# Mutating a nanobody against a DUF559 domain-containing protein

The target is a DUF559 domain-containing protein, and the sequence used here may be just one domain of it. The site of interest spans helices, strands and loops, and mixes hydrophobic side chains with several acidic ones.

Target sequence: MKKPLRKYAQARRMRQEMTSPEVRLWSRIKAQERLHFRKQHPVGPYIADFYCAAAKLIIEVDGQVHGTGDIPERDQRRDAWLMSQGYHVHRIPGFEIMAEPDEIALGVITLAESMITK

Starting nanobody (VHH): DVQLVESGGGLVQPGGSLRLSCAASGFTFSDANMGWFRQAPGKEREFIGAIIWSDGPIYYAISERGRFTISRDNSKNTLYLQMNSLRPEDTAVYYCAAREGSYSFGVKPRSYDYWGQGTLVTVSS

The predicted pose of the binder on its target:
């Protein structure tokens, strides 16, 4: 049962951080001014979690995906279609973002920059 | 079977350079996400950097930007780590890691399915 001494605001903030890797990643990639990312951006019939137009880079935050390396069939079709349209799709497990949000955000920015300068 | 074999470790003076190699076999190398980790005594494995597609970009941990360079030679199924301006705090066992498929990259060891045995790098005067 819930603890009687916890403040509601503190508990709510902790739950958000535990369940929202998207918020952790977005807050960091939107804070830099070198690249423009959009969130929840429509791309054809799909919605991208994060999108950098200059790099044609789509970032997808995966939930608790199994550790076997398999991608669900729906995600494979989506990724194949996006790649056929010239987008790069990069998926990041949510637990990695929760653990190392600064490192992941830097990785996303670095990846996008390298794709622009290609 | 997947096999990763690191080589090129050894003793080097501070300020020196060293190039590590990771020979890979048993999987489709061009589709793998591959990376380097290190583990200093008494510490957890630490992410260094990764290449996330066969021809994809390479990214590095914040602490290692500028000194280390990752490259791969698909014709030899080999991943490289060039380390420059080495410091005593770089002393560690260096590991190559891989995950088949290109759907994600990770900065934690559990994101990688295959590991080499490690190669020791000692930076000491």
């Amino acid at each position: 049962m819930k603890k009687p001494l916890r403040k509601y605001a503190q508990a709510r903030r902790m739950r958000q951080e535990m369940t929202s890797p998207e918020v952790r990643l977005w807050s960091r990639i939107k804070a830099q001014e070198r690249l423009h990312f959009r969130k929840q951006h429509p791309v054809g019939p799909y919605i991208a979690d994060f999108y950098c137009a200059a790099a044609k880079l789509i970032i997808e935050v995966d939930g608790q995906v199994h550790g076997t390396g398999d991608i669900p069939e729906r995600d494979q079709r989506r990724d194949a279609w996006l790649m056929s349209q010239g987008y790069h799709v990069h998926r990041i497990p949510g637990f990695e973002i929760m653990a190392e949000p600064d490192e992941i955000a830097l990785g996303v920015i670095t990846l996008a920059e390298s794709m622009i300068t290609k | 079977d997947v096999q990763l074999v690191e080589s090129g470790g050894g003793l080097v003076q501070p300020g020196g350079s060293l190039r590590l190699s990771c020979a890979a076999s048993g999987f489709t190398f061009s589709d793998a996400n591959m990376g380097w980790f290190r583990q200093a005594p008494g510490k957890e494995r630490e992410f260094i950097g990764a290449i996330i597609w066969s021809d994809g970009p390479i990214y590095y941990a914040i602490s290692e930007r500028g000194r280390f360079t990752i490259s791969r030679d698909n014709s030899k199924n080999t991943l490289y780590l060039q380390m420059n301006s080495l410091r005593p705090e770089d002393t560690a066992v260096y590991y190559c890691a891989a995950r088949e498929g290109s759907y994600s990259f990770g900065v934690k060891p559990r994101s990688y399915d295959y590991w080499g045995q490690g190669t020791l790098v000692t930076v000491s005067s």

All structures and binding outcomes here are computer predictions, not measurements. Residues are numbered sequentially along each chain rather than by an antibody scheme. Each variant is built from, and compared with, the working design, meaning the best so far. Mutations are always in the binder, and target residues are labelled as such.

## Variant 1: R99S and F105R

Q: The starting design has no reliable pose, so the contacts of R99 and F105, both in CDR3, are unknown. What happens when they become serine and arginine?

A: The variant is predicted to bind worse. It also lacks a reliable pose, so no contacts explain the decline.

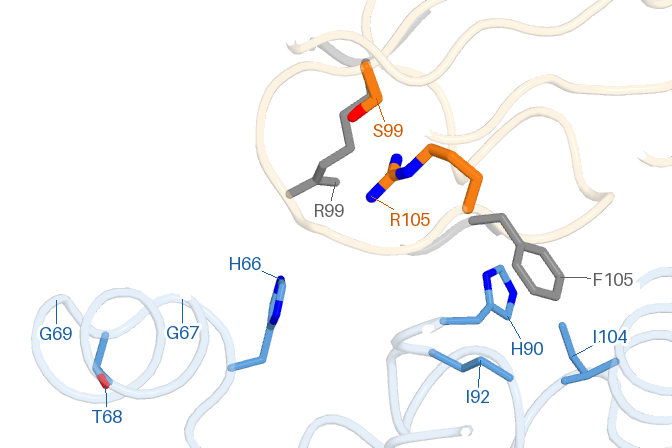
F105R and R99S near target H90, I92 and I104, with old side chains gray, new ones orange and target residues blue. Each close-up shows one of several predicted models, with close polar atoms joined by dashes; the description keeps to bonds found in a majority of the models.

## Variant 2: G106N and K108N

Q: Further along CDR3, flexible G106 and positively charged K108 have no known partners either. How does a neutral, polar asparagine at each position fare?

A: The pair underperforms in silico. The binder's placement remains uncertain, leaving the cause open.

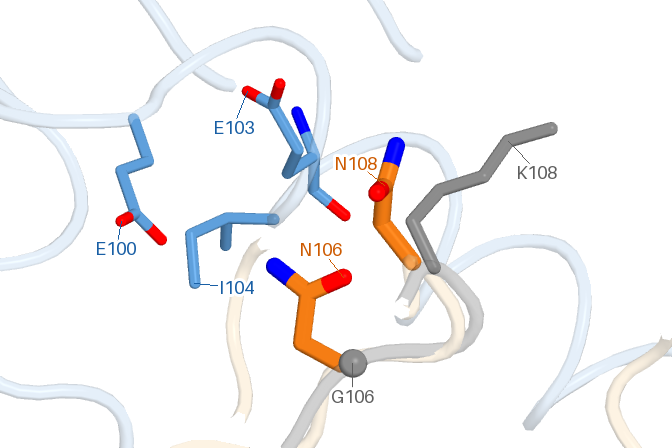
K108N and G106N near target E100, E103 and I104, with the old binder overlaid on the new pose.

## Variant 3: S104D and R110G

Q: These mutations make CDR3 more negative, again at positions with no assignable contacts. What is the effect?

A: They are predicted to impair binding, and the starting sequence remains the working design. Negative charge may suit an acidic site poorly, but no dependable pose supports that idea.

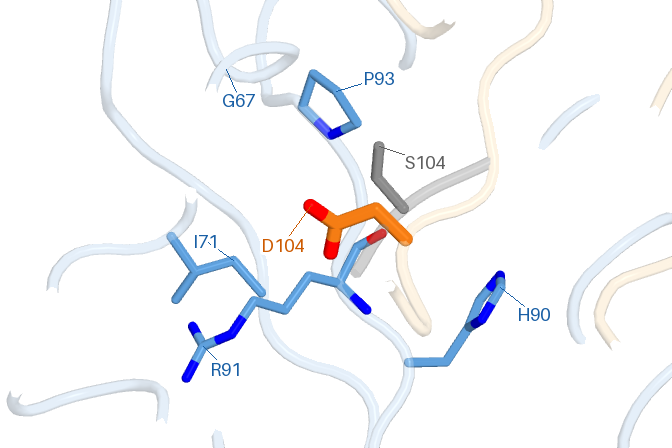
S104D beside target H90, R91 and P93.

## Variant 4: G106Y and K108R

Q: With their contacts still unknown, CDR3 residues G106 and K108 become tyrosine and arginine. What do an added ring and a different positive group do?

A: The variant is predicted to bind far better and becomes the working design. A defined pose emerges, with Y106 resting against target P93 and E96. R108 lies along target F95, E96 and A99, forming a salt bridge and a backbone hydrogen bond with that glutamate.

Tyrosine plausibly supplies packing surface that glycine lacks and restrains the loop. Arginine keeps lysine's charge, but its flat guanidinium group is well suited to pairing with a carboxylate. Since the mutations arrive together, neither can take sole credit.

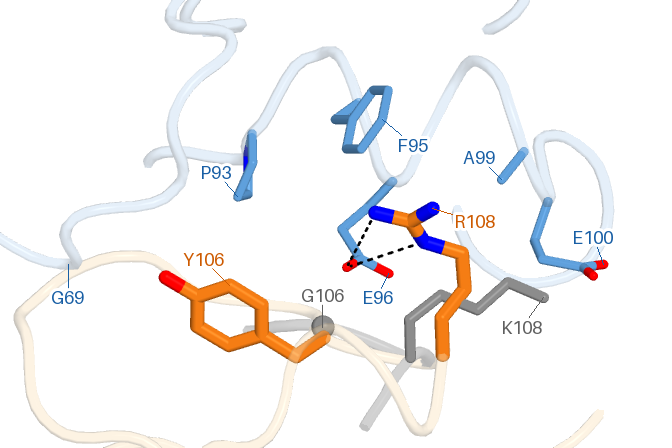
K108R and G106Y with target P93, F95, E96 and A99.

## Variant 5: S104K and R108G

Q: In CDR3, S104 touches and hydrogen-bonds to target H90 and pairs backbone to backbone with target R91, while R108 holds the salt bridge to target E96. What if they become lysine and glycine?

A: This is predicted to destabilize the complex severely, and no clear pose remains. Glycine cannot form the salt bridge, and a long lysine may crowd the backbone pairing.

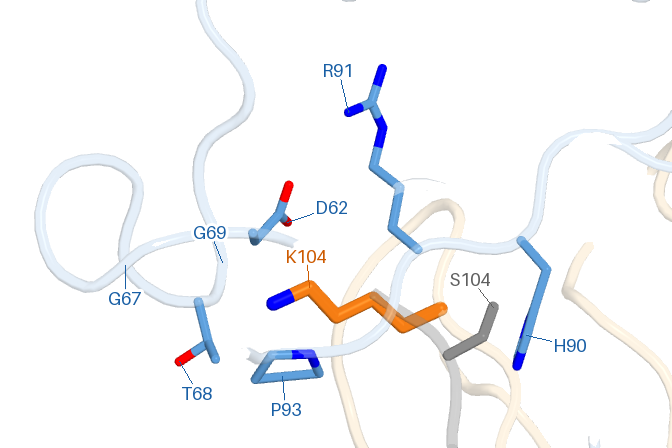
S104K near target D62, H90 and R91.

## Variant 6: Y103F and F105L

Q: CDR3's Y103 hydrogen-bonds to target D62 and also contacts target G69, I71, R91 and P93. F105 sits against target I92, G107, V108 and L111. How do two conservative replacements perform?

A: They underperform badly in silico. The pose shifts, F103 only grazes target R91, and L105 exchanges target I92 for I104. Binder framework residue I62 also loses its contacts with target D102 and E103. Removing the tyrosine hydroxyl probably costs an anchor, although the smaller leucine may contribute.

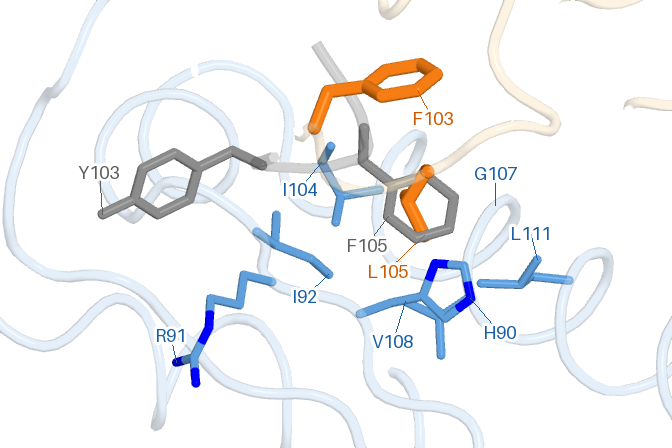
Y103F and F105L among target R91, I92, I104, V108 and L111.

## Variant 7: I52N and E100R

Q: I52 in CDR2 only brushes target H90, and the binder's E100 in CDR3 has no consistent target contact. What comes of making the first polar and reversing the charge of the second?

A: The mutations are predicted to improve binding, and both join the working design. N52 still only brushes target H90, and R100 finds no lasting partner. Elsewhere, binder R65 gains contact with target L106, and binder F105 with target I104.

The mutated residues' own contacts do not explain the gain. A more positive binder might complement the acidic site, or the loops might settle differently.

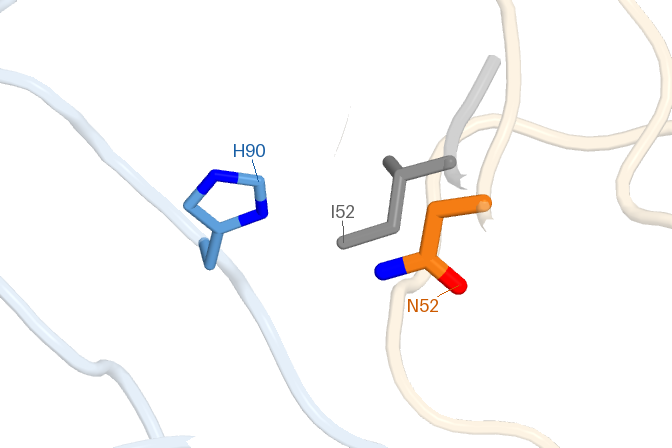
I52N next to target H90.

## Variant 8: P57N and S111H

Q: P57 in CDR2 leans on target H90 and L111, and S111 in CDR3 hydrogen-bonds to target E96. What do asparagine and histidine do in their places?

A: Predicted binding is much worse. The binder adopts another pose, where N57 retains only target L111 and H111 meets target E100 and E103. Proline's rigidity and serine's compact hydroxyl may both help to hold the earlier arrangement.

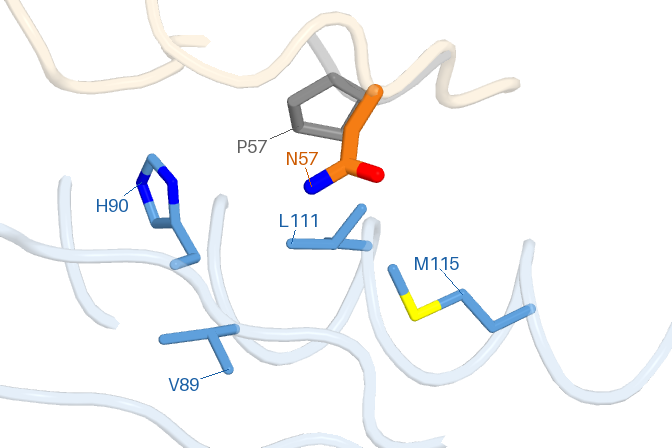
P57N near target H90 and L111, with the old binder overlaid on the new pose.

## Variant 9: S104Q and R108Y

Q: S104 bonds with target H90 and R91, and R108 covers target F95, E96 and A99. How does the complex respond to glutamine and tyrosine here?

A: It is predicted to be strongly destabilized, and the binder cannot be placed reliably. Tyrosine offers packing surface but no charge for target E96, and glutamine may be too long for serine's spot.

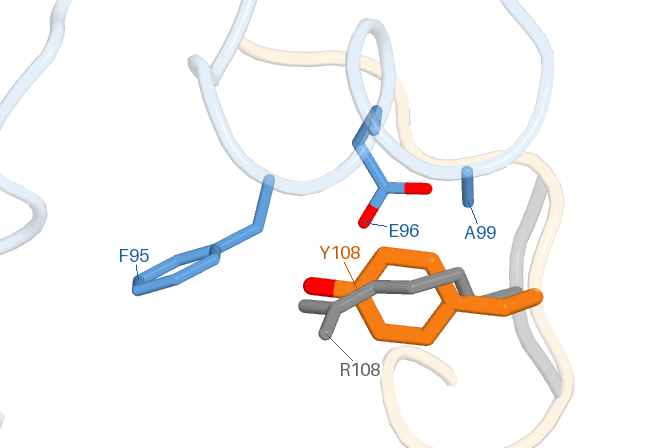
R108Y by target F95, E96 and A99, with the variant superimposed on the earlier pose.

## Variant 10: Y103F and Y106T

Q: Both CDR3 tyrosines touch target P93, with Y103 also bonding to target D62 and Y106 contacting target E96. What if the first loses its hydroxyl and the second becomes threonine?

A: The variant underperforms by a wide margin in silico and has no settled pose. The likely costs are a hydrogen bond and the packing of an aromatic ring against proline, in unknown proportions.

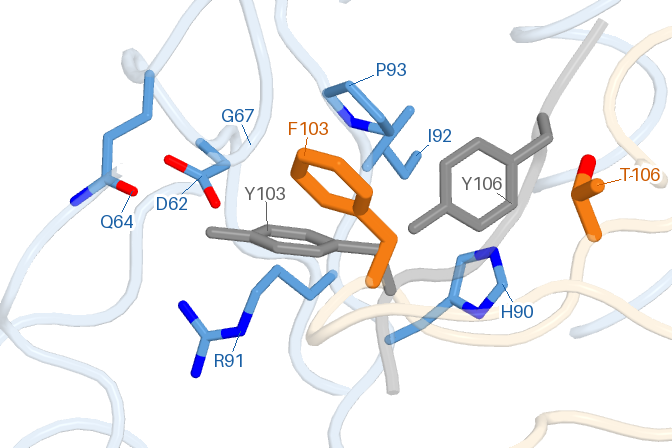
Y103F and Y106T with target D62, R91 and P93.

## Variant 11: Y59D and F105L

Q: Y59 in CDR2 makes only glancing contact with target G107, while F105 nestles among target I92, I104, G107 and V108. What follows from aspartate and leucine?

A: The pair is predicted to impair binding greatly. In a changed pose, D59 skims target L111 and M115, while L105 keeps the phenylalanine's partners. The contacts give no clear explanation, though leucine may fill the patch less fully, or aspartate may sit poorly beside hydrophobic residues.

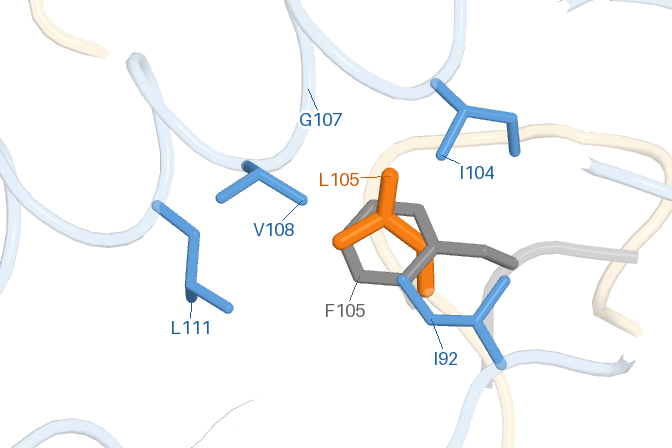
F105L among target I92, I104, G107 and V108.

## Variant 12: P57L and Y106G

Q: P57 contacts target H90 and L111, and Y106 contacts target P93 and E96. What happens with leucine at 57 and the original glycine at 106?

A: The variant is predicted to bind far worse. The binder repositions, with L57 against target H88, L111 and M115, and G106 scarcely reaching target E103. R108 is still present, so it does not secure the pose by itself. Losing either the tyrosine's packing or the proline's stiffness could be responsible.

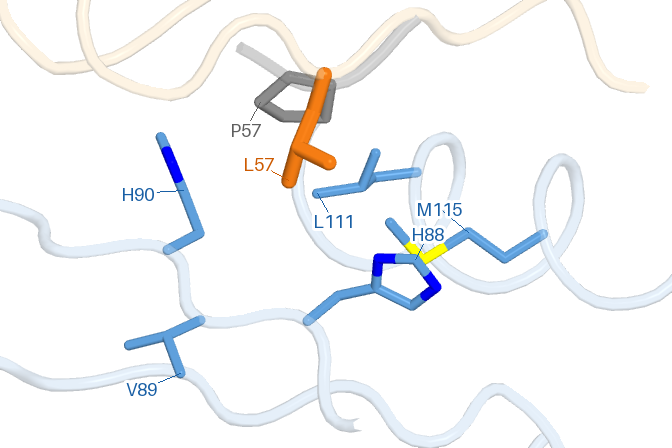
P57L near target H88, L111 and M115, with the old binder overlaid on the new pose.

## Variant 13: V107H and R108F

Q: V107 in CDR3 fits against target E96, E100 and I104 and, like R108, makes a backbone hydrogen bond to target E96. How do aromatic rings at both positions fare?

A: They are predicted to destabilize the complex sharply, leaving no trustworthy pose. Phenylalanine cannot replace the salt bridge, and histidine may be too bulky or polar for valine's niche.

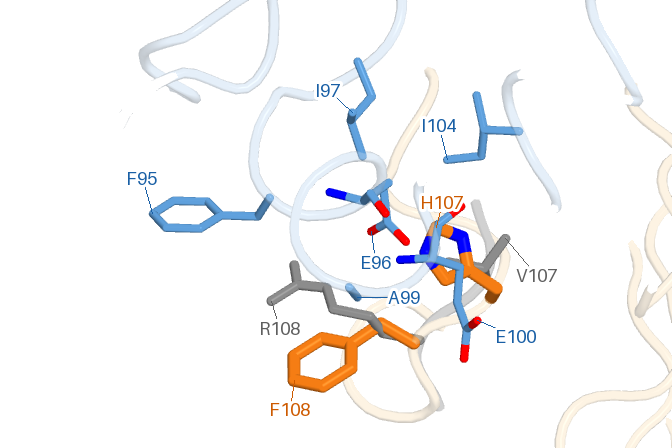
R108F and V107H by target F95, E96 and I104, with the variant superimposed on the earlier pose.

## Variant 14: S104D and S111A

Q: S104 hydrogen-bonds to target H90 and R91, and S111 to target E96. What results from exchanging these serines for aspartate and alanine?

A: The variant heavily underperforms in silico, and its pose is unresolved. Alanine has no hydroxyl to offer. Variants with acidic, basic and neutral replacements at 104 all lose ground, which suggests that small size matters there, though each carries a second mutation.

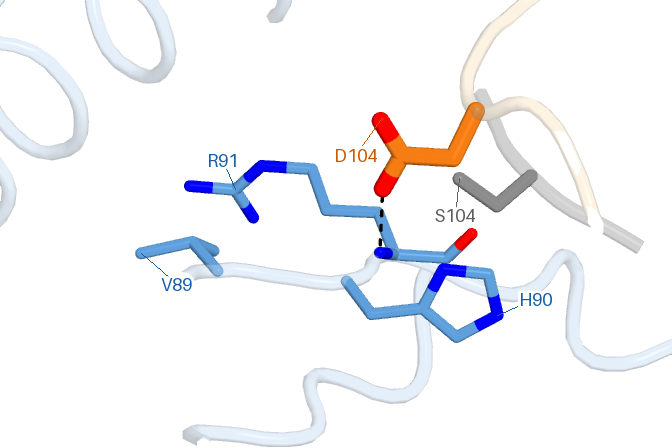
S104D alongside target V89, H90 and R91.

## Variant 15: R99L and Y106K

Q: R99 lightly touches target T68 and G69, while Y106 rests on target P93 and E96. What if leucine removes a positive charge at 99 and lysine adds one at 106?

A: The combination is predicted to bind worse. In a different pose, L99 has no regular partner, and K106 forms a salt bridge with target E100 while contacting target E103 and I104. The new ion pair apparently does not make up for the arrangement it replaces.

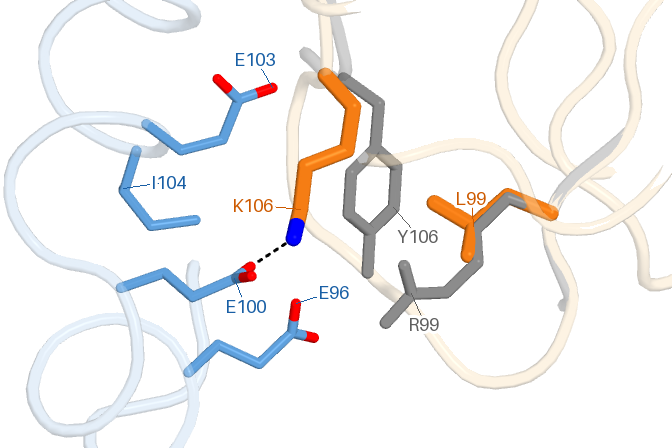
Y106K and R99L with target E96, E100 and E103, with the old binder overlaid on the new pose.

## Variant 16: Y103R and F105S

Q: Y103 reaches target D62 and its surroundings, and F105 covers the hydrophobic patch around target I92 and V108. How do arginine and serine compare?

A: They are predicted to impair binding severely, and no credible pose is found. Arginine could in principle pair with target D62, but its shape differs from tyrosine's, and serine probably leaves the patch uncovered.

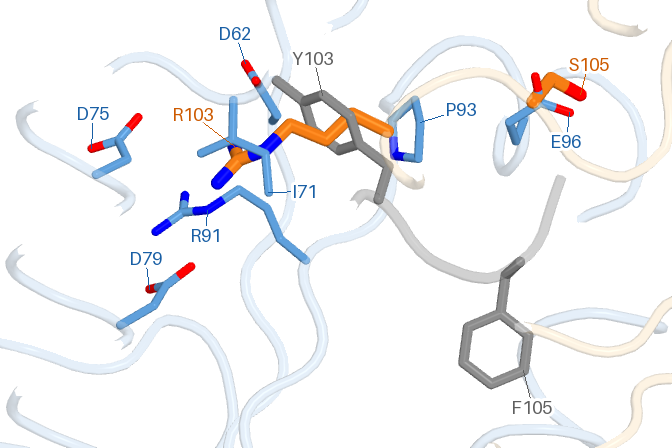
Y103R and F105S with target D62, I71 and R91, the variant superimposed on the earlier pose.

## Variant 17: Y103F and R108Y

Q: Y103 hydrogen-bonds to target D62, and R108 pairs with target E96. What is the effect of phenylalanine and tyrosine, respectively?

A: Predicted binding is far worse, with no dependable placement. Both side chains remain large, which hints that bulk cannot stand in for polar bonds to these target acids.

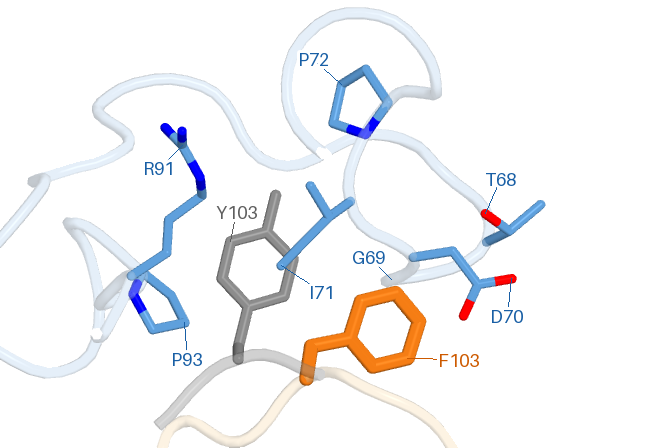
Y103F near target G69, I71, R91 and P93, with the variant superimposed on the earlier pose.

## Variant 18: Y103I and V107F

Q: Y103 lies among target D62, I71 and P93, and V107 against target E96, E100 and I104. What happens when 103 becomes aliphatic and 107 aromatic?

A: The change is predicted to destabilize the complex greatly, and the pose becomes uncertain. Isoleucine lacks both ring and hydroxyl, while phenylalanine may overfill the space that valine occupies.

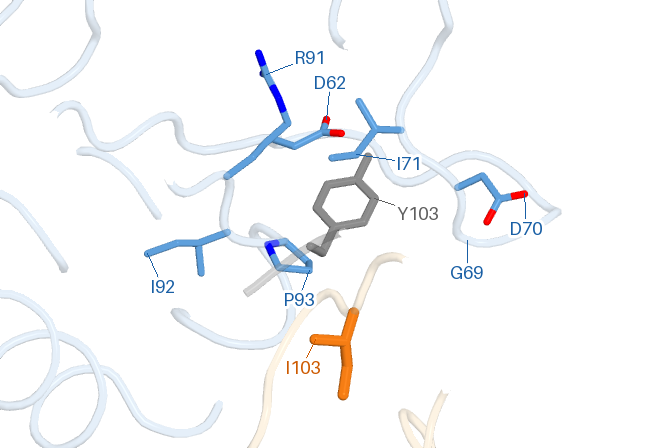
Y103I near target D62, I71 and P93, with the variant superimposed on the earlier pose.

## The final design

The best design overall is variant 7, which carries I52N, E100R, G106Y and K108R. It is predicted to bind far better than the start, with moderate confidence in the modelled interface.

Final sequence: DVQLVESGGGLVQPGGSLRLSCAASGFTFSDANMGWFRQAPGKEREFIGAINWSDGPIYYAISERGRFTISRDNSKNTLYLQMNSLRPEDTAVYYCAARRGSYSFYVRPRSYDYWGQGTLVTVSS

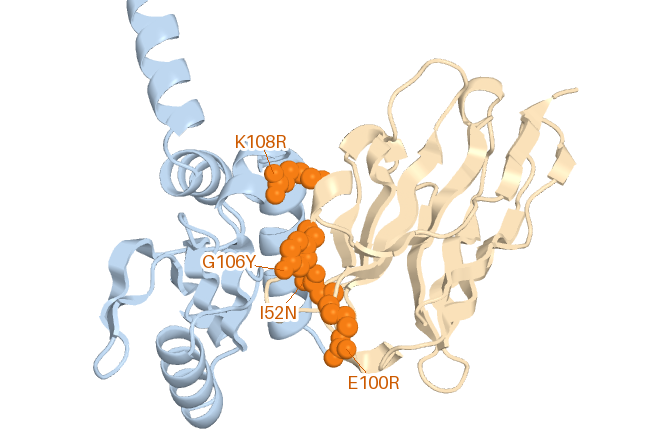
The whole final complex, with the target pale blue, the binder pale orange and side chains that differ from the start as orange spheres.

## What this target wants from a binder

Every variant changes two residues, so preferences at single positions are inferences. The predictions favor an interface carried by CDR3 positions 103 to 108. At 103 they favor tyrosine, whose hydroxyl can reach target D62, and at 104 a small serine that bonds to target H90 while its backbone pairs with target R91. Phenylalanine at 105 suits the hydrophobic patch of target I92, I104, G107 and V108.

The rest of that stretch gathers around target E96. The favored residues are a tyrosine at 106 that also covers target P93, a compact valine at 107 and an arginine at 108 for the salt bridge, supported by a hydrogen bond from binder S111. Binder P57 in CDR2 and framework residues I62 and R65 extend the packing. N52 and R100 are favored as a pair despite making little direct contact.

The predictions argue against enlarging 104 or 107, removing the rings at 103, 105 or 106, or giving up the hydroxyl at 103 or the charge at 108. Even conservative mutations such as Y103F and F105L appear only in variants predicted to bind far worse.